# Designing a nanobody against a DUF982 protein

The target is a DUF982 domain-containing protein from the Rhizobium/Agrobacterium group: MQTPWTKPVVVAVGEPPVETTVATTQGASWALIEDWPIEEGPALLRALAMCTGVLERKNKPDEARSAFVEAAREAGVLVSA

The starting binder is a 123-residue nanobody: DVQLVESGGGLVQPGGSLRLSCVASGFSIRGRVMGWVRQAPGKGLEWVSYIIKNVFIRYADSVEGRFAISRDNAKNTLYLQMNRLKPEDTAVYYCAKEYSLNLGEPGKNMEIAGQGTQVTVSS

The predicted pose of the binder on its target:
């Protein structure tokens, strides 16, 4: 499901960190799994749960966006929301 | 060269416990969705569990509450603690990585690469 979020989120992720624009729940899932600098945390858990729920068509995309912003803040990688 | 080596299976009585291990080589399990699948005699592959990072875990309904998946990224190793085992848990157990990020359909894109480890639950 590739429904764009109403406003993208920019995070600095990867090795070395690169500013990455995230505009969909699928893109957020990739960042959280492959490029995320921490392995645990309550906001990370919630973001994975919300993104999974959007992909299962149980949650709205902007709910995953909100959880992703909180996860990015928790991990110290939020650039703009 | 990607390898997944499962171990820890055996013969156990109903109600018993086993702990399975899966050592990966040729890739890092960090950054991957890892999981377990099983194949009972004469049946197809059945998804058992997956884990994302150290925090998000899903189980098949048939094992939830009895099995616990975990990972140790430093040892490149995945674990499955199996408690209160039942005869219907008898199967070859394989660890797997998800080759596609399809979180909405658990186990659909799980890829096995090892020989598995046999678990037999019998009186």
């Amino acid at each position: 499901m590739q429904t764009p979020w109403t406003k993208p989120v920019v995070v600095a992720v990867g090795e070395p960190p690169v500013e990455t624009t995230v505009a969909t729940t699928q893109g957020a899932s990739w960042a959280l799994i492959e490029d995320w600098p921490i392995e645990e945390g309550p906001a990370l858990l919630r973001a994975l749960a919300m993104c999974t729920g959007v992909l299962e068509r149980k949650n709205k995309p902007d709910e995953a966006r909100s959880a992703f912003v909180e996860a990015a803040r928790e991990a110290g990688v939020l650039v703009s929301a | 060269d990607v390898q997944l080596v499962e171990s820890g299976g055996g013969l156990v009585q109903p109600g018993g416990s086993l702990r399975l291990s899966c050592v990966a080589s040729g890739f890092s399990i960090r950054g991957r969705v890892m999981g377990w699948v099983r194949q009972a005699p004469g049946k197809g592959l059945e998804w058992v569990s997956y884990i994302i990072k150290n925090v998000f875990i899903r189980y098949a309904d048939s094992v939830e509450g009895r099995f616990a998946i975990s990972r140790d990224n430093a040892k490149n190793t995945l674990y499955l603690q199996m408690n209160r085992l039942k005869p219907e848990d008898t199967a070859v157990y394989y660890c797997a990585k998800e080759y596609s990020l399809n979180l909405g359909e658990p186990g659909k894109n799980m890829e096995i690469a090892g020989q598995g480890t046999q678990v037999t639950v019998s009186s």

The site on the target is mostly helical. Trp30, Ile33, Leu44, Leu45, Leu48 and Leu55 offer hydrophobic surface, while Glu34, Asp35, Glu56 and the loop residues Glu39 and Glu40 supply negative charge.

All structures and binding changes here are computed, not measured. Each mutant is made from the incumbent, the best design so far, and compared with it. Numbering runs sequentially along each chain rather than following an antibody scheme.

## 1. I52V

Is I52V a predicted upgrade over the incumbent? No, it's a sideways move. Valine is one carbon smaller than isoleucine but still rests against target Ile33 and Leu48, which may be all this position requires. Binder Leu103 loses contact with target Leu55, and the starting design stays.

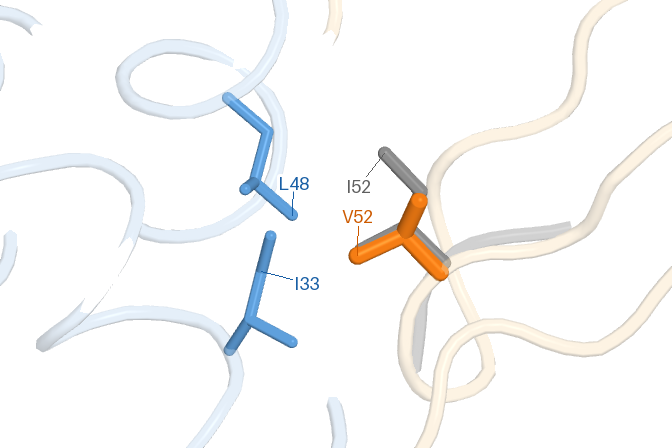
I52V beside target Ile33 and Leu48, with the old side chain gray, the new one orange and target residues blue. Dashes in these pictures mark polar contacts in a single prediction; the description keeps to bonds found in a majority of the models.

## 2. K53G, F56L, L103V, G104S

Say we engineer K53G, F56L, L103V and G104S into the binder: gain, loss or no real change? A large predicted loss, and the model cannot place the mutant reliably.

Glycine removes the binder Lys53 side chain, which pairs with target Glu39 and lies against Ile33 and Leu44. Binder Phe56 and Leu103 also give up hydrophobic bulk. Any of these could matter, but their effects cannot be separated.

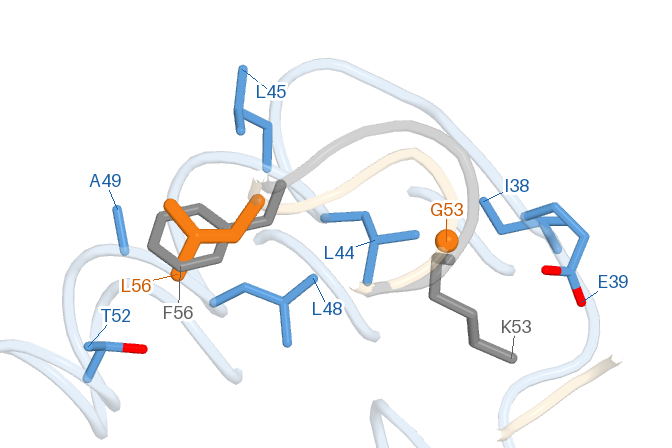
K53G and F56L laid onto the incumbent's pose, near target Glu39, Leu44, Leu45 and Leu48.

## 3. R30Y

In the model, does R30Y tighten or loosen the complex? It loosens it. Binder Arg30 forms a salt bridge with target Glu39, which neutral tyrosine cannot replace. The missing charge is a plausible cause, though the mutant has no dependable structure to inspect.

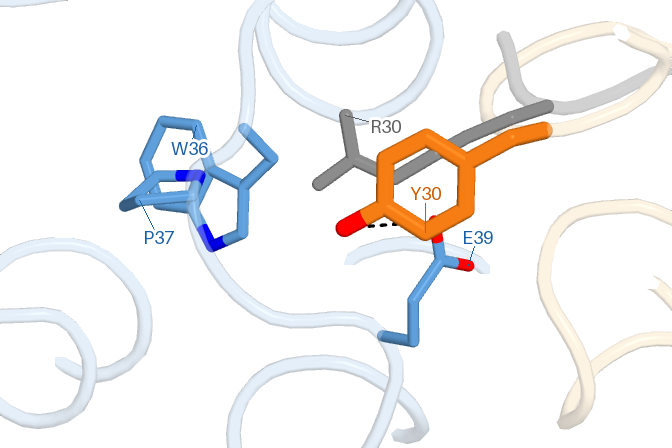
R30Y near target Trp36, Pro37 and Glu39.

## 4. V33W, K53R, L103I, G104R

Do V33W, K53R, L103I and G104R impair binding? Yes, predicted binding is severely impaired, and the binder's placement becomes uncertain.

Binder Val33, Lys53 and Leu103 all gather around target Ile33. Arginine preserves the charge at position 53, so crowding, perhaps from tryptophan, is a reasonable guess. No single substitution can be blamed.

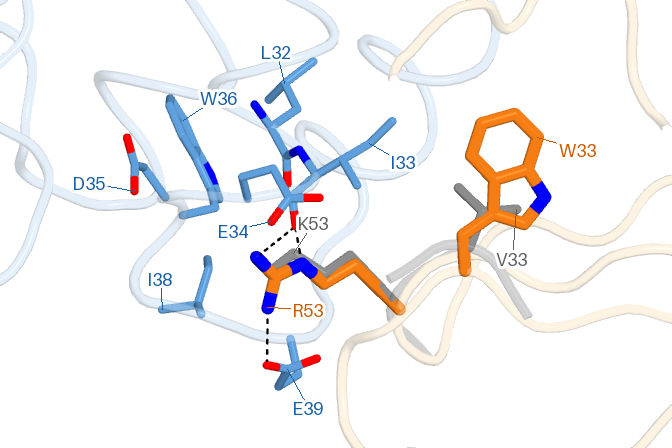
K53R and V33W near target Ile33, Glu34 and Glu39.

## 5. G104H

Does the G104H mutant bind more tightly than the incumbent? No, modelled binding is essentially unchanged. Binder Gly104 only grazes target Leu55 and Glu56, whereas histidine leans on Leu55 and hydrogen-bonds to its backbone. Meanwhile, binder Lys53 loses contact with target Leu44, possibly offsetting the gain. Glycine stays.

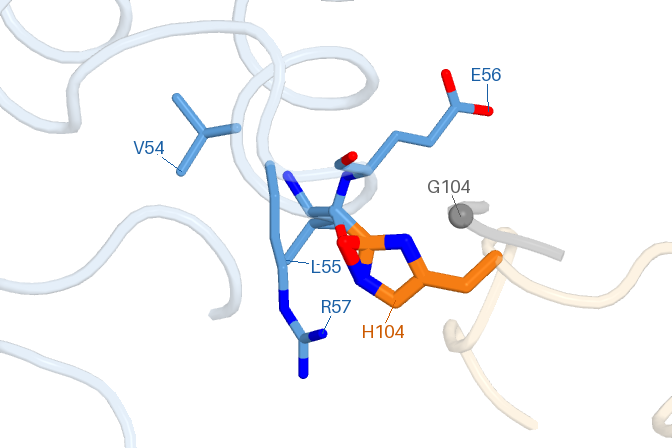
G104H beside target Leu55 and Glu56.

## 6. I52F, K53S, L101Y, G104W

Do I52F, K53S, L101Y and G104W disrupt association with the target? Yes, predicted association is badly disrupted, with no trustworthy bound arrangement.

Serine cannot keep the salt bridge from binder Lys53 to target Glu39. Aromatic rings also replace binder Ile52 and Leu101, both touching target Ile33, and the tiny binder Gly104. Lost charge, added bulk or both may be responsible.

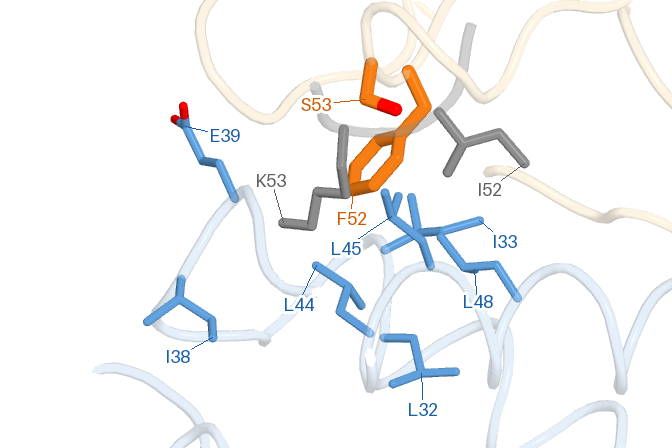
K53S and I52F near target Ile33, Glu39, Leu44 and Leu48.

## 7. L101G

Is L101G an upgrade for binding? No, the model calls it a sideways move. Binder Leu101's contacts with target Trp30 and Ile33 vanish with its side chain, but its backbone hydrogen bond to target Gln26 survives. The side chain apparently contributes little overall. The incumbent stands.

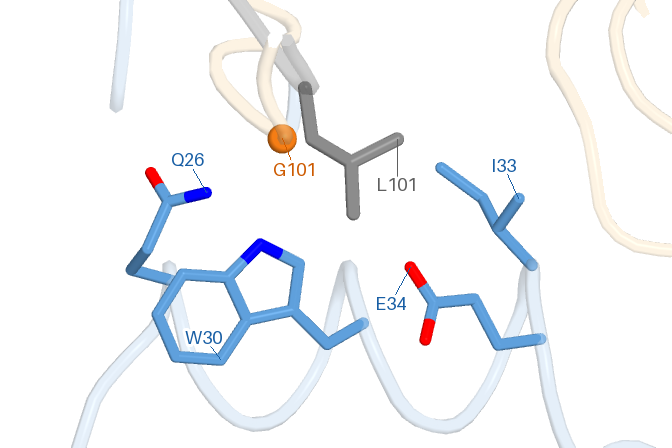
L101G near target Gln26, Trp30 and Ile33.

## 8. N54Y

Say we introduce N54Y: gain, loss or no real change? No real change is predicted. Asparagine and tyrosine both lie against target Glu39 and make the same backbone-to-backbone hydrogen bond with it. That bond needs no particular side chain, which probably explains the tolerance. Asparagine stays.

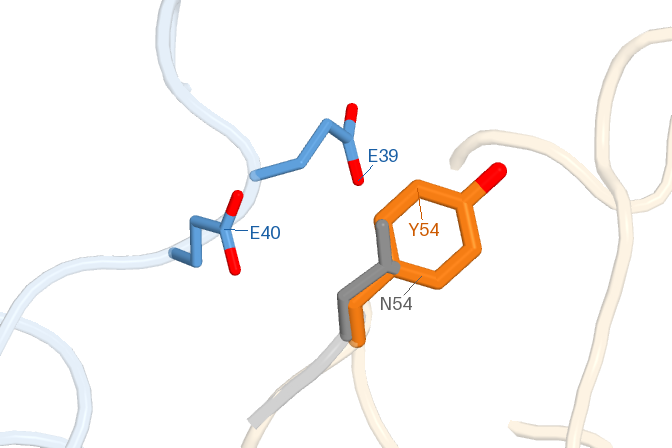
N54Y beside target Glu39 and Glu40.

## 9. G31R

Does G31R tighten or loosen the modelled complex? It tightens it. Binder Gly31 scarcely reaches target Ile33 and Glu34. Arginine hydrogen-bonds to the backbone of target Glu34 and forms a salt bridge with Asp35, so a long, positive side chain seems well suited to this acidic patch.

Elsewhere, binder Arg30 gains a hydrogen bond to the target Trp36 backbone, binder Arg71 pairs with target Glu39, and binder Leu101 meets target Leu55. G31R is carried forward.

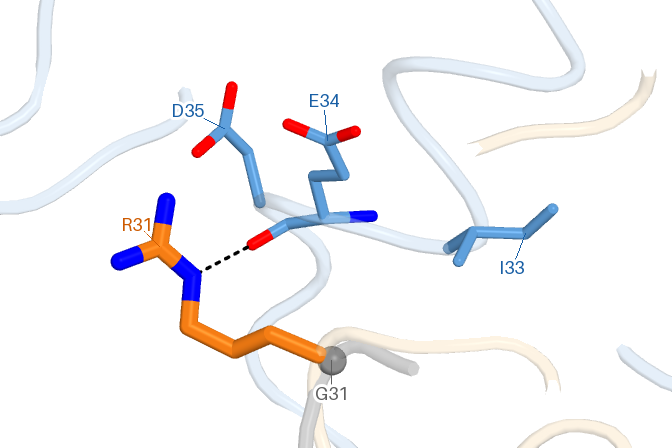
G31R beside target Ile33, Glu34 and Asp35.

## 10. F56L

Does F56L impair binding? Yes, predicted binding is impaired. In this incumbent, binder Phe56 covers target Leu48, Ala49 and Thr52. Leucine touches target Leu45 and Leu48 but misses Ala49 and Thr52, suggesting that the broad ring fits this helix face better.

Binder Asn73 also loses its hydrogen bond to target Glu39, and binder Leu103 its contact with target Gln26. Phenylalanine stays.

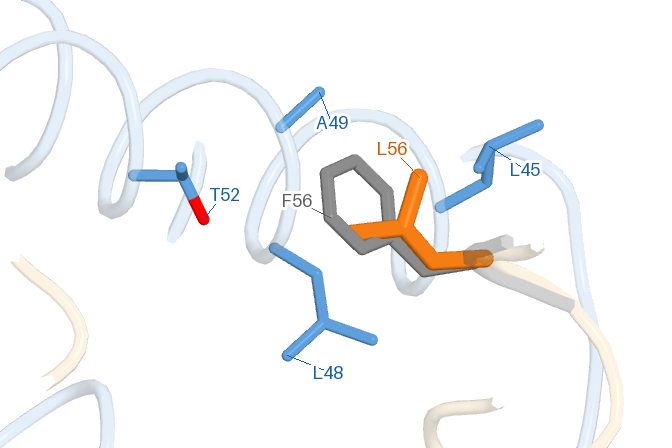
F56L against target Leu45, Leu48, Ala49 and Thr52.

## 11. S100T

Does the S100T mutant bind more tightly than the incumbent? No, computed binding is about the same. Threonine keeps binder Ser100's packing against target Trp30 but drops the hydrogen bond to it.

Binder Arg31 gains a salt bridge with target Glu34, while binder Arg30 loses its bond to the target Trp36 backbone. These exchanges may cancel, and the mutant is set aside.

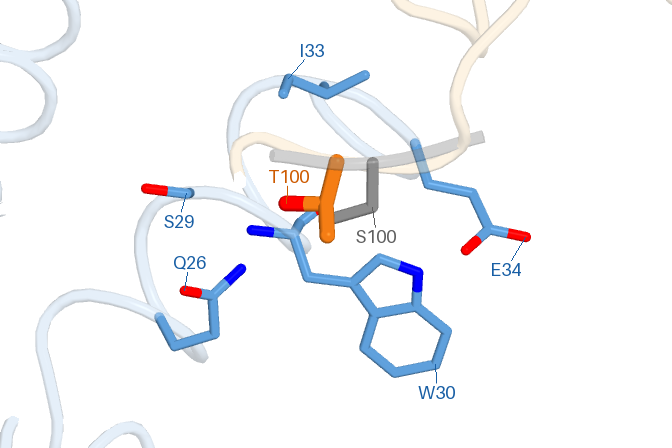
S100T near target Ser29, Trp30 and Glu34.

## 12. I52V

With G31R in place, does I52V disrupt association? No, predicted association is unaffected. Valine again preserves the contacts with target Ile33 and Leu48. Binder Leu101 and Leu103 slip away from target Leu55 and Gln26, respectively, at no apparent cost. The incumbent stands.

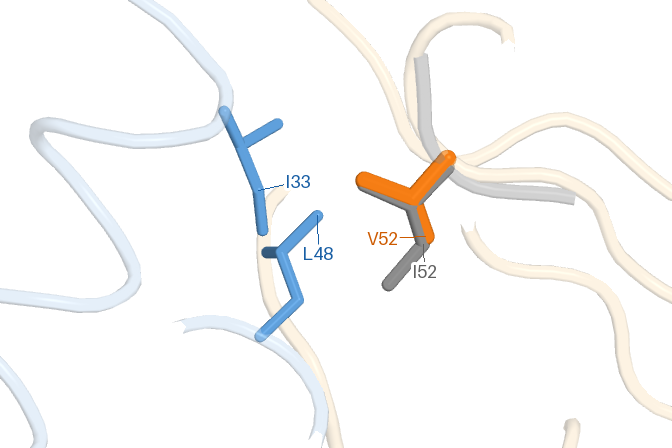
I52V against target Ile33 and Leu48.

## 13. N102G

Is N102G a predicted upgrade? No, it's a sideways move. Binder Asn102 merely brushes target Gln26 and Leu55, so there is probably little to lose, and glycine still brushes Gln26.

Binder Arg32 gains a salt bridge with target Glu34, but binder Leu101 leaves target Ile33, and binder Arg58 approaches the similarly charged target Lys58. The incumbent is unchanged.

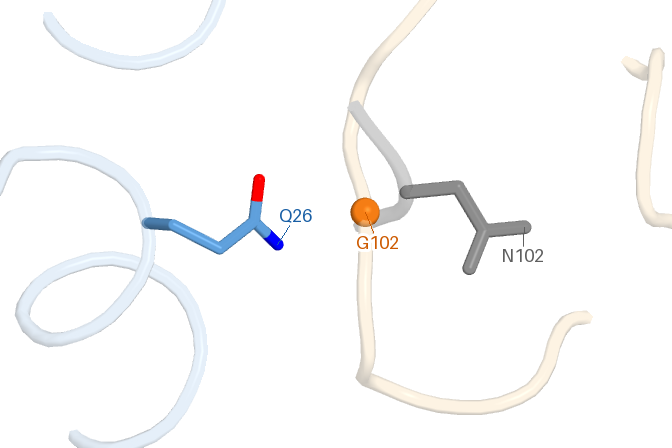
N102G near target Gln26.

## 14. I52V, Y99W, S100T, N102G

Say we combine I52V, Y99W, S100T and N102G: gain, loss or no real change? A predicted gain, and all four are carried forward.

Binder Thr100 stays against target Trp30 and now hydrogen-bonds to its backbone. Binder Val52 holds target Ile33 and Leu48, while binder positions 99 and 102 remain marginal contacts. Some interactions disappear, including the backbone hydrogen bond from binder Leu101 to target Gln26.

Three of these substitutions are neutral alone, but Y99W has no separate test, so the benefit could come from it or from the combination. The contacts do not clearly explain the gain.

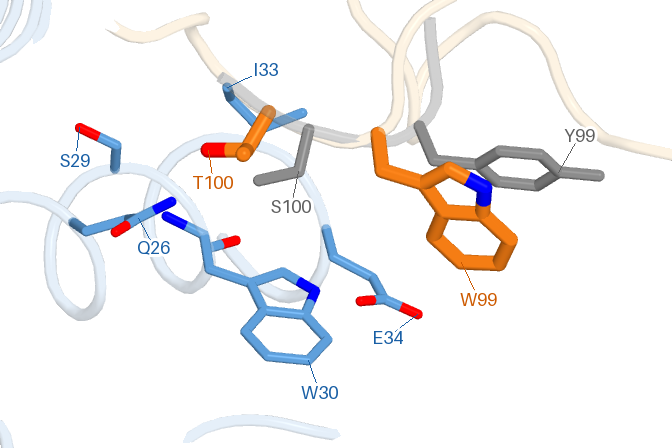
S100T and Y99W near target Trp30, Ile33 and Glu34.

## 15. R31N

In the model, does R31N tighten or loosen the complex? It loosens it. Binder Arg31 here forms salt bridges with target Glu34 and Asp35 and hydrogen-bonds to the Glu34 backbone. Shorter, neutral asparagine only rests against Glu34.

Binder Trp99 gains contact with target Trp30, but binder Thr100 loses its hydrogen bond there. Arginine outperforms both glycine and asparagine, suggesting that charge and reach matter, and it stays.

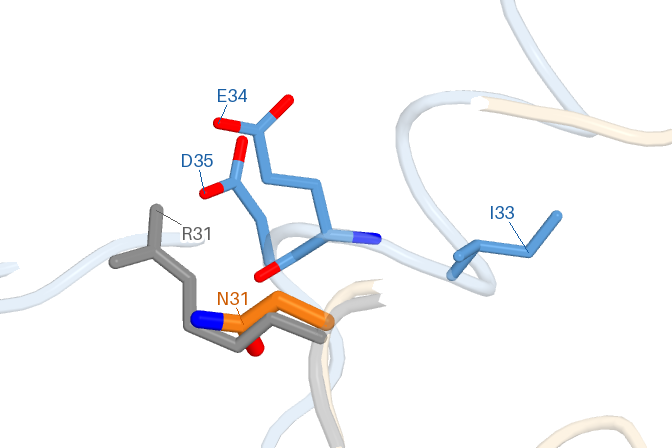
R31N beside target Glu34 and Asp35.

## 16. L103P

Does L103P impair binding? No, it improves predicted binding. Leucine and proline both only skim target Gln26 and Leu55. The new contacts arise nearby: binder Trp99 settles against target Trp30, and binder Thr100 adds a hydrogen bond to the target Ser29 backbone.

Proline restricts backbone motion, so it may favor a loop shape that presents those neighbors better. L103P is carried forward.

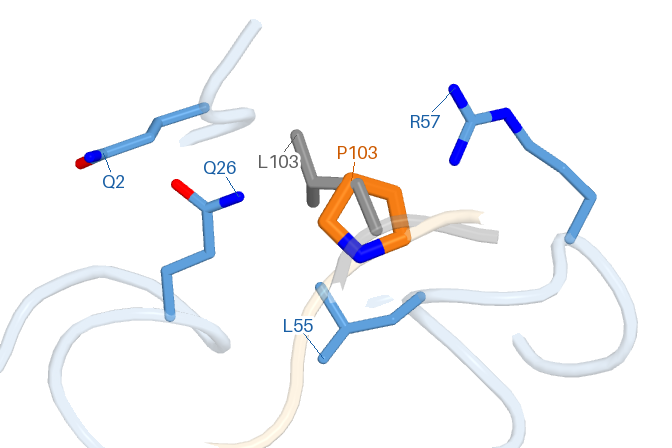
L103P near target Gln26 and Leu55.

## 17. K53W, F56L, T100I, G102L

Does the mutant with K53W, F56L, T100I and G102L bind more tightly? No, predicted binding is far weaker, and no convincing complex emerges.

The binder gives up the charge facing target Glu39, the ring spanning target Leu45 to Thr52, and the hydroxyl beside target Ser29 and Trp30, while adding bulk at position 102. F56L is unfavorable alone in an earlier incumbent, but each substitution's share here is unknown.

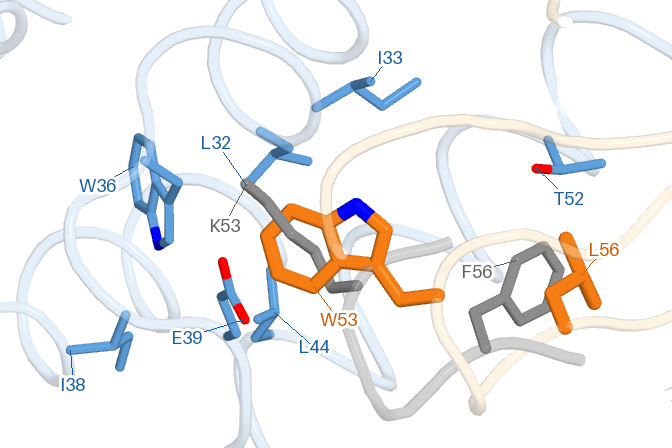
K53W and F56L near target Ile33, Glu39, Leu44 and Thr52.

## 18. R30N, Y50L, L101V, G102A

Do R30N, Y50L, L101V and G102A disrupt association? Yes, modelled association is strongly disrupted. Binder Asn30 offers target Glu39 a hydrogen bond in place of a salt bridge. Binder Val101 trades target Ile33 for Thr52 and Leu55 and bonds through its backbone to Gln26. Binder positions 50 and 102, already peripheral, make no consistent contact.

Hydrogen bonds also vanish between binder Thr100 and target Ser29 and Trp30, and between binder Asn73 and target Glu39. Lost charge and a shifted loop may both contribute.

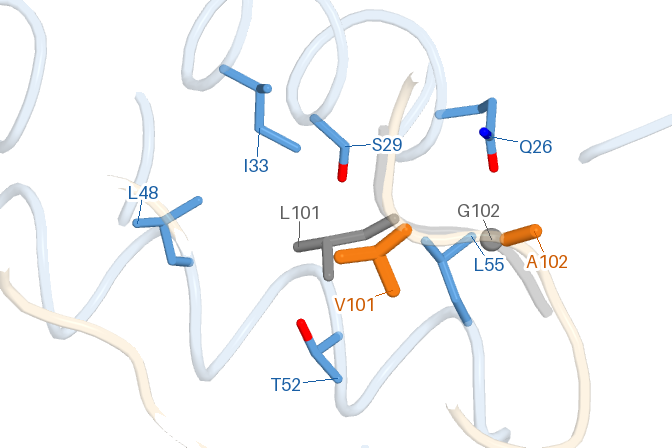
L101V and G102A near target Gln26, Ile33, Thr52 and Leu55.

## The resulting design

The best design carries G31R, I52V, Y99W, S100T, N102G and L103P. It is predicted to bind far better than the start, with a confidently modelled interface.

Its sequence is: DVQLVESGGGLVQPGGSLRLSCVASGFSIRRRVMGWVRQAPGKGLEWVSYIVKNVFIRYADSVEGRFAISRDNAKNTLYLQMNRLKPEDTAVYYCAKEWTLGPGEPGKNMEIAGQGTQVTVSS

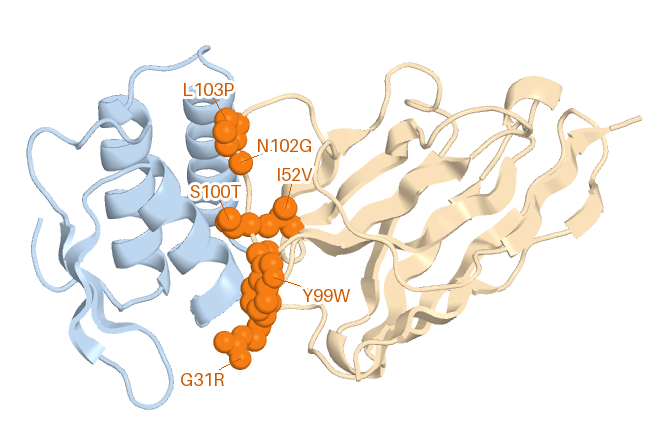
The final complex, with the target pale blue, the binder pale orange and side chains that differ from the start as orange spheres.

## What this target wants

The predictions favor positive side chains facing the target's acidic residues: binder Arg31 by target Glu34 and Asp35, and binder Arg30 and Lys53 by target Glu39. The case for Lys53 is less direct, since it changes only alongside other residues.

On the hydrophobic surface, they favor phenylalanine at binder position 56 and either valine or isoleucine at 52. Binder Val55 also touches target Leu44 and Leu45, though no alternative is tested. Near target Ser29 and Trp30, the preferred binder loop combines Trp99, a hydrogen-bonding Thr100 and Pro103. Binder positions 54, 101, 102 and 104 tolerate the single substitutions tried.

The predictions argue against neutralizing binder positions 30 or 31, trading the ring at 56 for leucine, or replacing Lys53 together with several other interface residues.